# Reading a minibinder's interface with a phage tail terminator-like protein

An arginine near the beginning of the target chain stood out at this site, offering a positive charge, hydrogen-bond donors and a long stem to lean against. The target was a phage tail terminator-like protein from Chromobacterium, and its partner was a 69-residue minibinder with three helices. All structures and binding effects here were computed, not measured.

Target sequence: MAIRRALESRLLAWADARELPVAWEAVAFTPPAGAYLKVFLMPAEPVNMDLDSGIREYGLFQVSICTPSGVGPQQAESLADELRDVFAVDEVIGPVRISKTPYRSPGLPSDTHFIVPVTIRYSTI

Starting binder: SYPKKLVESPTLSAEVREKAAKLLAIYDKIMSSVNNPGDIDDEEFKRLLVEFQKLSAELIAEVAAEQAQ

In the starting model, binder residues Ser33, Ile40, Asp42 and Phe45 surrounded that arginine, target Arg5. The binder's second helix lay along the target helix bearing Ala6, Ser9, Leu12, Ala13 and Asp16, while its third also reached the target loop containing Trp24, Val27 and Phe29. Each candidate made one replacement in the running best, the most favorably predicted binder up to that point.

## 1. Phe45His

With Phe45His present, the binder's hold on the target was predicted to loosen. Phe45, in the third helix, had rested against target Arg5, whereas the histidine variant could not be placed reliably. A smaller, more polar ring may have covered the arginine's stem less well. The starting design remained the running best.

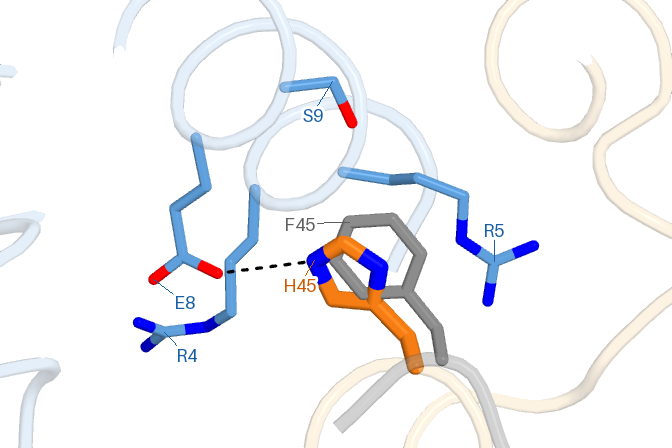
Phe45His is shown near target Arg4, Arg5, Glu8 and Ser9, with the old side chain gray, the new one orange and target residues blue. These views use one predicted model apiece and draw its polar contacts as dashes; the description keeps to bonds found in a majority of the models.

## 2. Lys4Ala

The Lys4Ala variant's predicted affinity rose far above that of the running best. Neither residue at this first-helix position kept contact with the target, and binder Gln53 lost its packing against target Phe29, so the contacts did not explain the gain. Alanine may have steadied the helix, since it favors helical structure and positive charge tends to be unfavorable near a helix's beginning. Lys4Ala was carried forward.

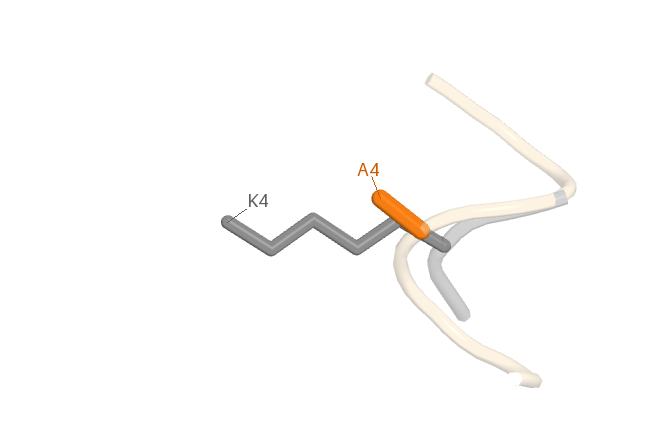
Lys4Ala is shown with no target residue near enough to draw.

## 3. Val34Asn

Carrying Val34Asn, the binder was greatly impaired in predicted binding relative to the running best. Val34, at the end of the second helix, had nestled against target Arg5 and Ala6; with asparagine, no dependable arrangement of the complex emerged. A polar amide probably made a poor partner for the alanine's methyl group and the arginine's stem. Valine stayed.

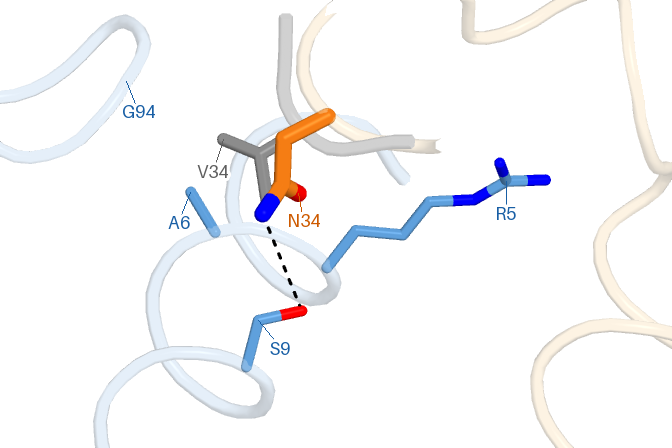
Val34Asn is shown beside target Arg5, Ala6, Ser9 and Gly94.

## 4. Gly38Pro

Once Gly38Pro was in the sequence, computed affinity was lower. This loop position had no lasting target contact in either form. Elsewhere, binder Tyr2 picked up packing against target Asp16, and binder Gln53 traded a hydrogen bond to the backbone of target Val22 for contact with target Phe29. Proline's restricted backbone may have reshaped the loop and shifted the adjoining helices. Glycine was retained.

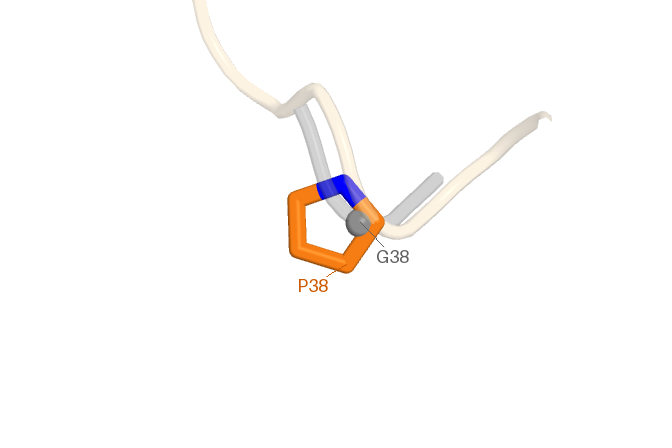
Gly38Pro is shown without any target residue in drawing range.

## 5. Asp28Glu

Given Asp28Glu, the binder's grip was expected to weaken. The replacement lengthened a second-helix side chain while preserving its charge, and neither version engaged the target steadily. Binder Tyr2 gained packing against target Asp16, which left the decline unexplained and showed that an added contact need not mean a better design. The candidate was set aside.

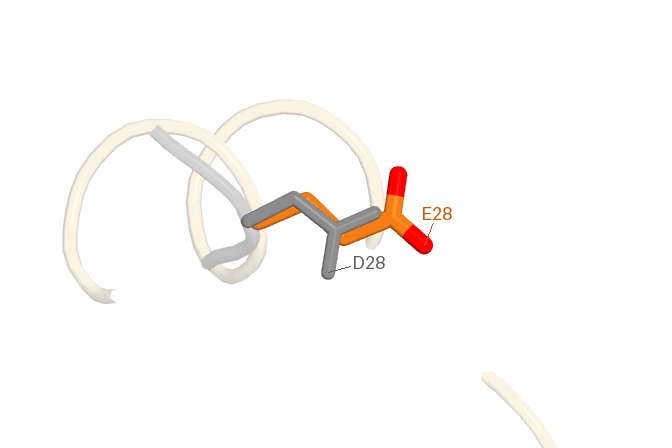
Asp28Glu is shown, with the target too distant to draw.

## 6. Phe45Gln

The Phe45Gln variant's modelled affinity sank far below that of the running best. The phenylalanine had lain against target Arg5 and Glu8, but with glutamine the binder's placement became uncertain. Together with the histidine result, this suggested that the position needed a large nonpolar face. Even charged neighbors have hydrocarbon stretches that such a face can cover. Phe45 was kept.

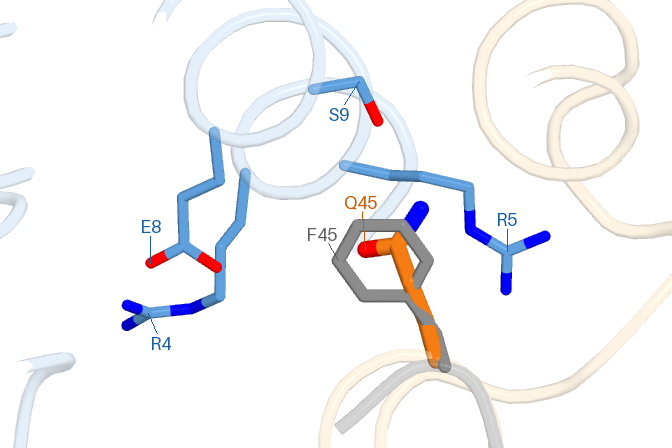
Phe45Gln, laid onto the earlier design's pose, is shown near target Arg4, Arg5, Glu8 and Ser9.

## 7. Pro3Asn

Bearing Pro3Asn, the binder was predicted to bind less well than the running best. Both residues, at the start of the first helix, only grazed target Asp16. However, neighboring binder Tyr2 lost its backbone hydrogen bond to Asp16 and its contact with target Glu19. Proline's rigidity may have held this end of the chain in position, and Pro3 stayed.

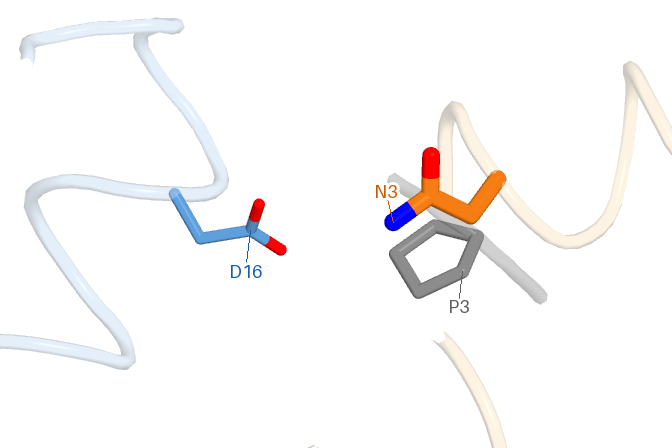
Pro3Asn is shown next to target Asp16.

## 8. Tyr2Leu

Once Tyr2Leu was introduced, predicted affinity was higher. Like tyrosine, leucine at this first-helix position leaned on target Glu19 and hydrogen-bonded through its backbone to target Asp16. These interactions evidently needed no aromatic ring, though they offered no reason for the improvement. Leucine may simply have fitted the helix's beginning better. Tyr2Leu joined Lys4Ala in the running best.

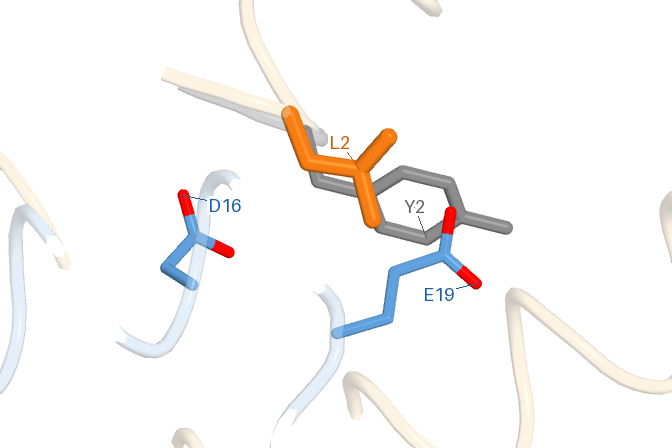
Tyr2Leu is shown with target Asp16 and Glu19.

## 9. Ile40Phe

With Ile40Phe in place, the binder's hold was predicted to loosen sharply. This loop residue formed a backbone hydrogen bond to target Arg5 both before and after, so the contacts did not account for the loss. The bulkier ring may have fitted poorly where the loop joined the second and third helices. Isoleucine was retained.

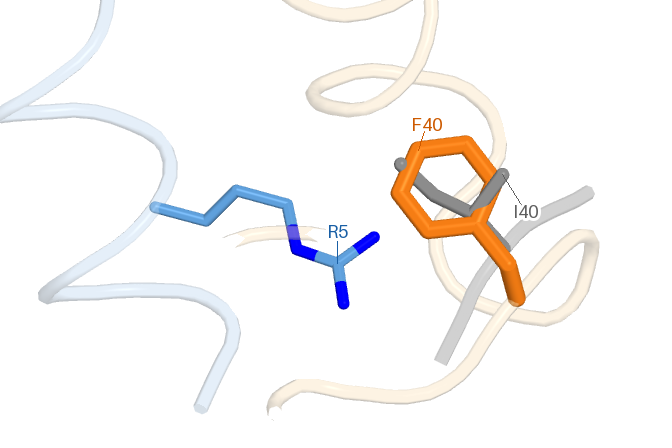
Ile40Phe is shown beside target Arg5.

## 10. Lys54Asp

The Lys54Asp variant's computed affinity fell below that of the running best. Neither side chain made sustained contact with the target, leaving no direct explanation. Aspartate is a poor helix former and may have unsettled the third helix, or the reversed charge may have been unwelcome near an acidic target surface. The replacement was dropped.

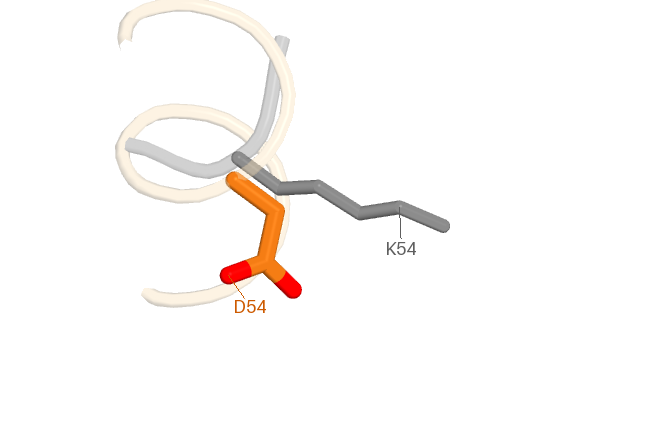
Lys54Asp is shown with no target residue close enough to appear.

## 11. Phe52Ala

Carrying Phe52Ala, the binder was severely impaired in modelled binding compared with the running best. From the third helix, Phe52 had covered target Leu12 and Asp16, whereas alanine scarcely reached that leucine. Binder Tyr27 also shifted its packing from target Ala13 to target Leu12. Removing the ring probably left a hydrophobic gap that this adjustment could not fill. Phe52 stayed.

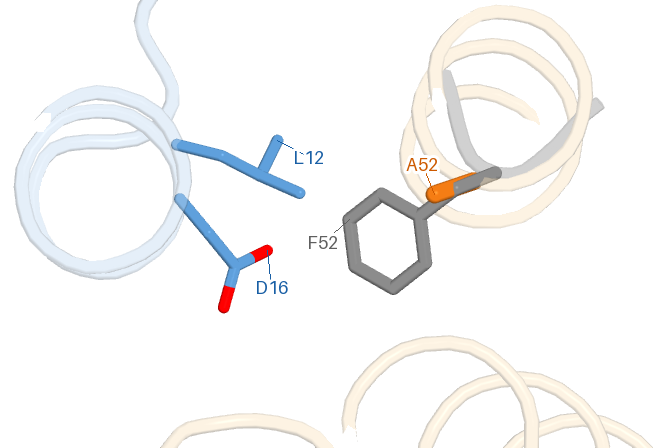
Phe52Ala is shown facing target Leu12 and Asp16.

## 12. Ser1Lys

Once Ser1Lys was in the sequence, expected affinity was much lower. Serine at the binder's tip had brushed target Asp16, while lysine found no stable partner. Binder Leu2 lost its backbone hydrogen bond to Asp16 and its packing against target Glu19, and binder Tyr27 also parted from Asp16. Although a positive charge might seem suited to these acidic residues, lysine apparently displaced the end of the chain. Serine was kept.

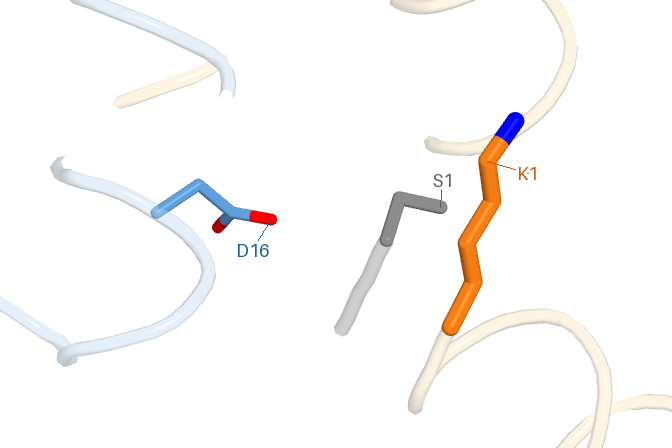
Ser1Lys is shown near target Asp16.

## 13. Leu49Phe

With Leu49Phe present, the binder's grip was predicted to slacken greatly. Leu49, in the third helix, had touched both target Leu12 and target Trp24, bridging the site's helix and loop. The phenylalanine variant yielded no trustworthy binding geometry. Because both side chains are hydrophobic, the likely problem was shape, with a rigid ring crowding a space that suited leucine. Leu49 remained.

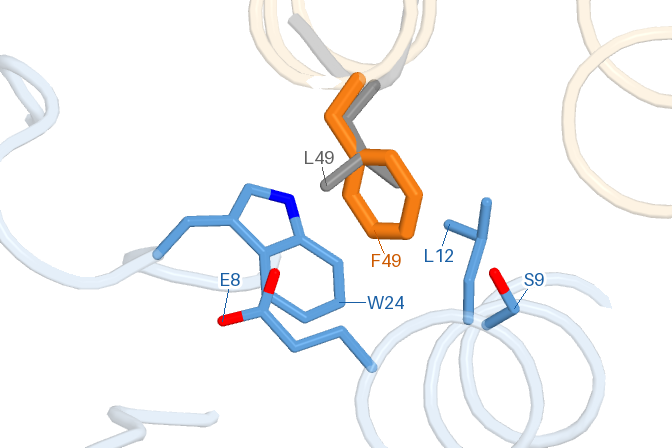
Leu49Phe is shown among target Glu8, Ser9, Leu12 and Trp24.

## 14. Leu24Lys

The Leu24Lys variant's predicted affinity stayed about level with that of the running best. This position in the binder's second helix had no persistent target contact with either residue. Its tolerance of a charge suggested that the lysine's tip could reach water. With no clear gain, the replacement was not carried forward.

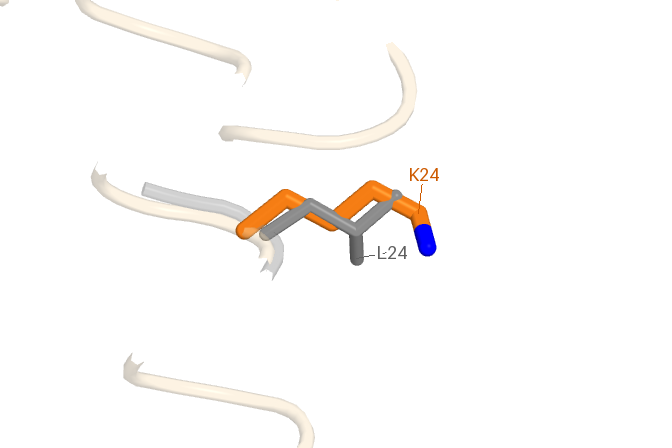
Leu24Lys is shown with no target residue nearby to draw.

## 15. Leu12Met

Carrying Leu12Met in one of its own loops, the binder was predicted to bind far more weakly than the running best. Neither residue held on to the target directly. Even so, binder Leu2 lost its backbone hydrogen bond to target Asp16 and its contact with target Glu19, and binder Tyr27 came away from Asp16. Ser1Lys had caused the same losses; here, altered packing within the binder may have moved the first helix. Leucine stayed.

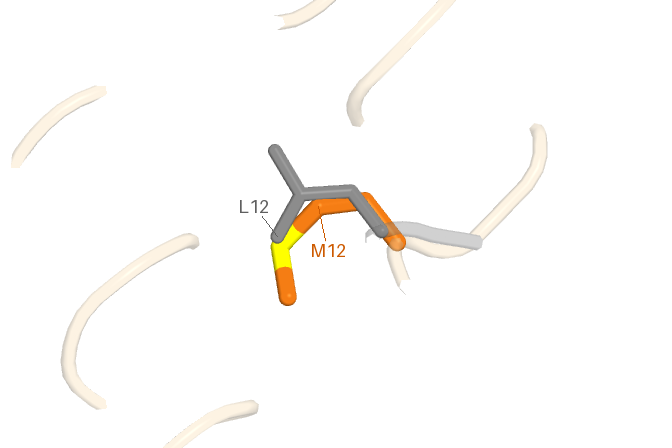
Leu12Met is shown with the old binder laid onto the new pose and no target residue in drawing range.

## 16. Phe52Leu

Once Phe52Leu was introduced, computed affinity was far lower. The third-helix ring had spanned target Leu12 and Asp16, and with leucine the model could not settle on a convincing complex. Alongside the alanine result, this implied that hydrophobicity alone was insufficient and that the ring's reach or flat shape mattered. Phenylalanine was retained.

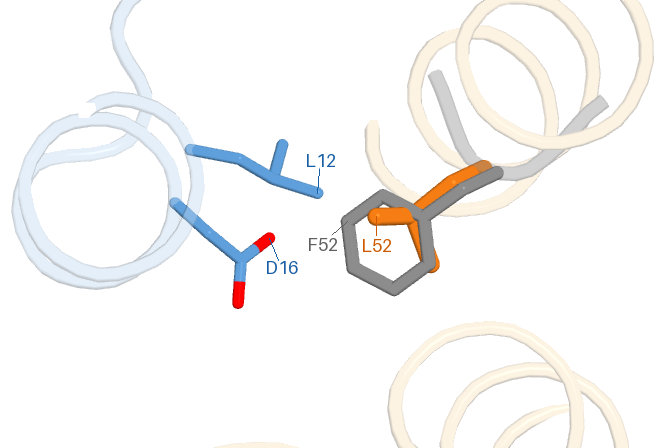
Phe52Leu is shown against target Leu12 and Asp16.

## 17. Gln53Leu

Given Gln53Leu, the binder's hold was expected to weaken drastically. Gln53, in the third helix, had rested against target Val22 and hydrogen-bonded to its backbone; the leucine variant's position on the target was left in doubt. Leucine's side chain cannot form that bond, so it may have left a polar backbone group without a partner. Glutamine was kept.

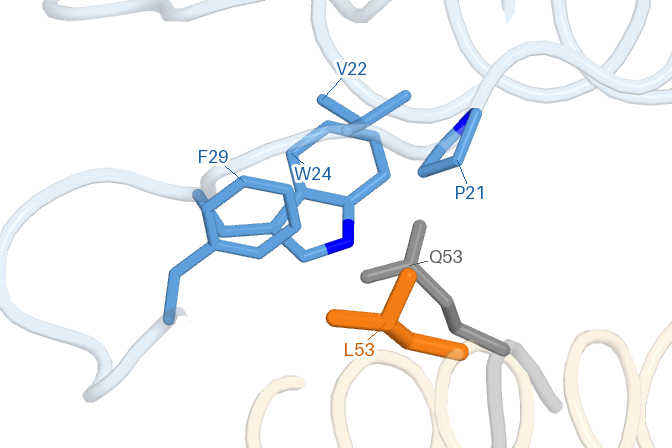
Gln53Leu is shown with target Pro21, Val22, Trp24 and Phe29.

## The resulting design

The overall best design carried Tyr2Leu + Lys4Ala. It was predicted to bind far better than the starting design, and its interface was modelled with confidence.

Final binder: SLPAKLVESPTLSAEVREKAAKLLAIYDKIMSSVNNPGDIDDEEFKRLLVEFQKLSAELIAEVAAEQAQ

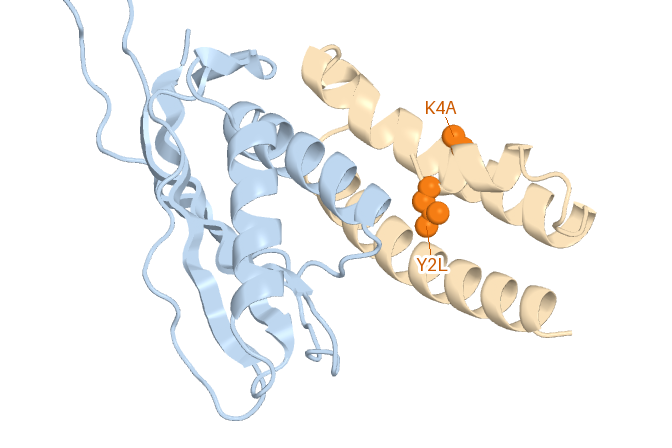
The final complex is shown with the target pale blue, the binder pale orange and the side chains from Tyr2Leu + Lys4Ala as orange spheres.

## What the predictions favored

The predictions favored a closely fitted hydrophobic center around target Leu12. On the binder, this meant phenylalanine at 52, where smaller residues fared much worse, and leucine at 49, which also met target Trp24. Binder Tyr27, Ile30 and Met31 lined the target helix, while Val50 and Ile60 reached target Val27 and Glu19, respectively, though none of these was varied.

Around target Arg5 and Ala6, the preferred binder residues were a nonpolar aromatic ring at 45, a compact valine at 34 and isoleucine at 40. Binder Asp42, also untested, supplied a salt bridge to Arg5. Elsewhere, the models favored an amide side chain at binder position 53 to bond with the backbone of target Val22, and a Ser1, Leu2, Pro3, Ala4 opening that kept the backbone hydrogen bond to target Asp16.

The predictions argued against polar replacements at binder positions 34 and 45, aromatic bulk at 40 and 49, a nonpolar residue at 53 and lysine at 1. Positions without steady target contact also deserved care: the largest gain came from alanine at 4, yet the replacements tried at binder Leu12, Asp28, Gly38 and Lys54 all weakened predicted binding.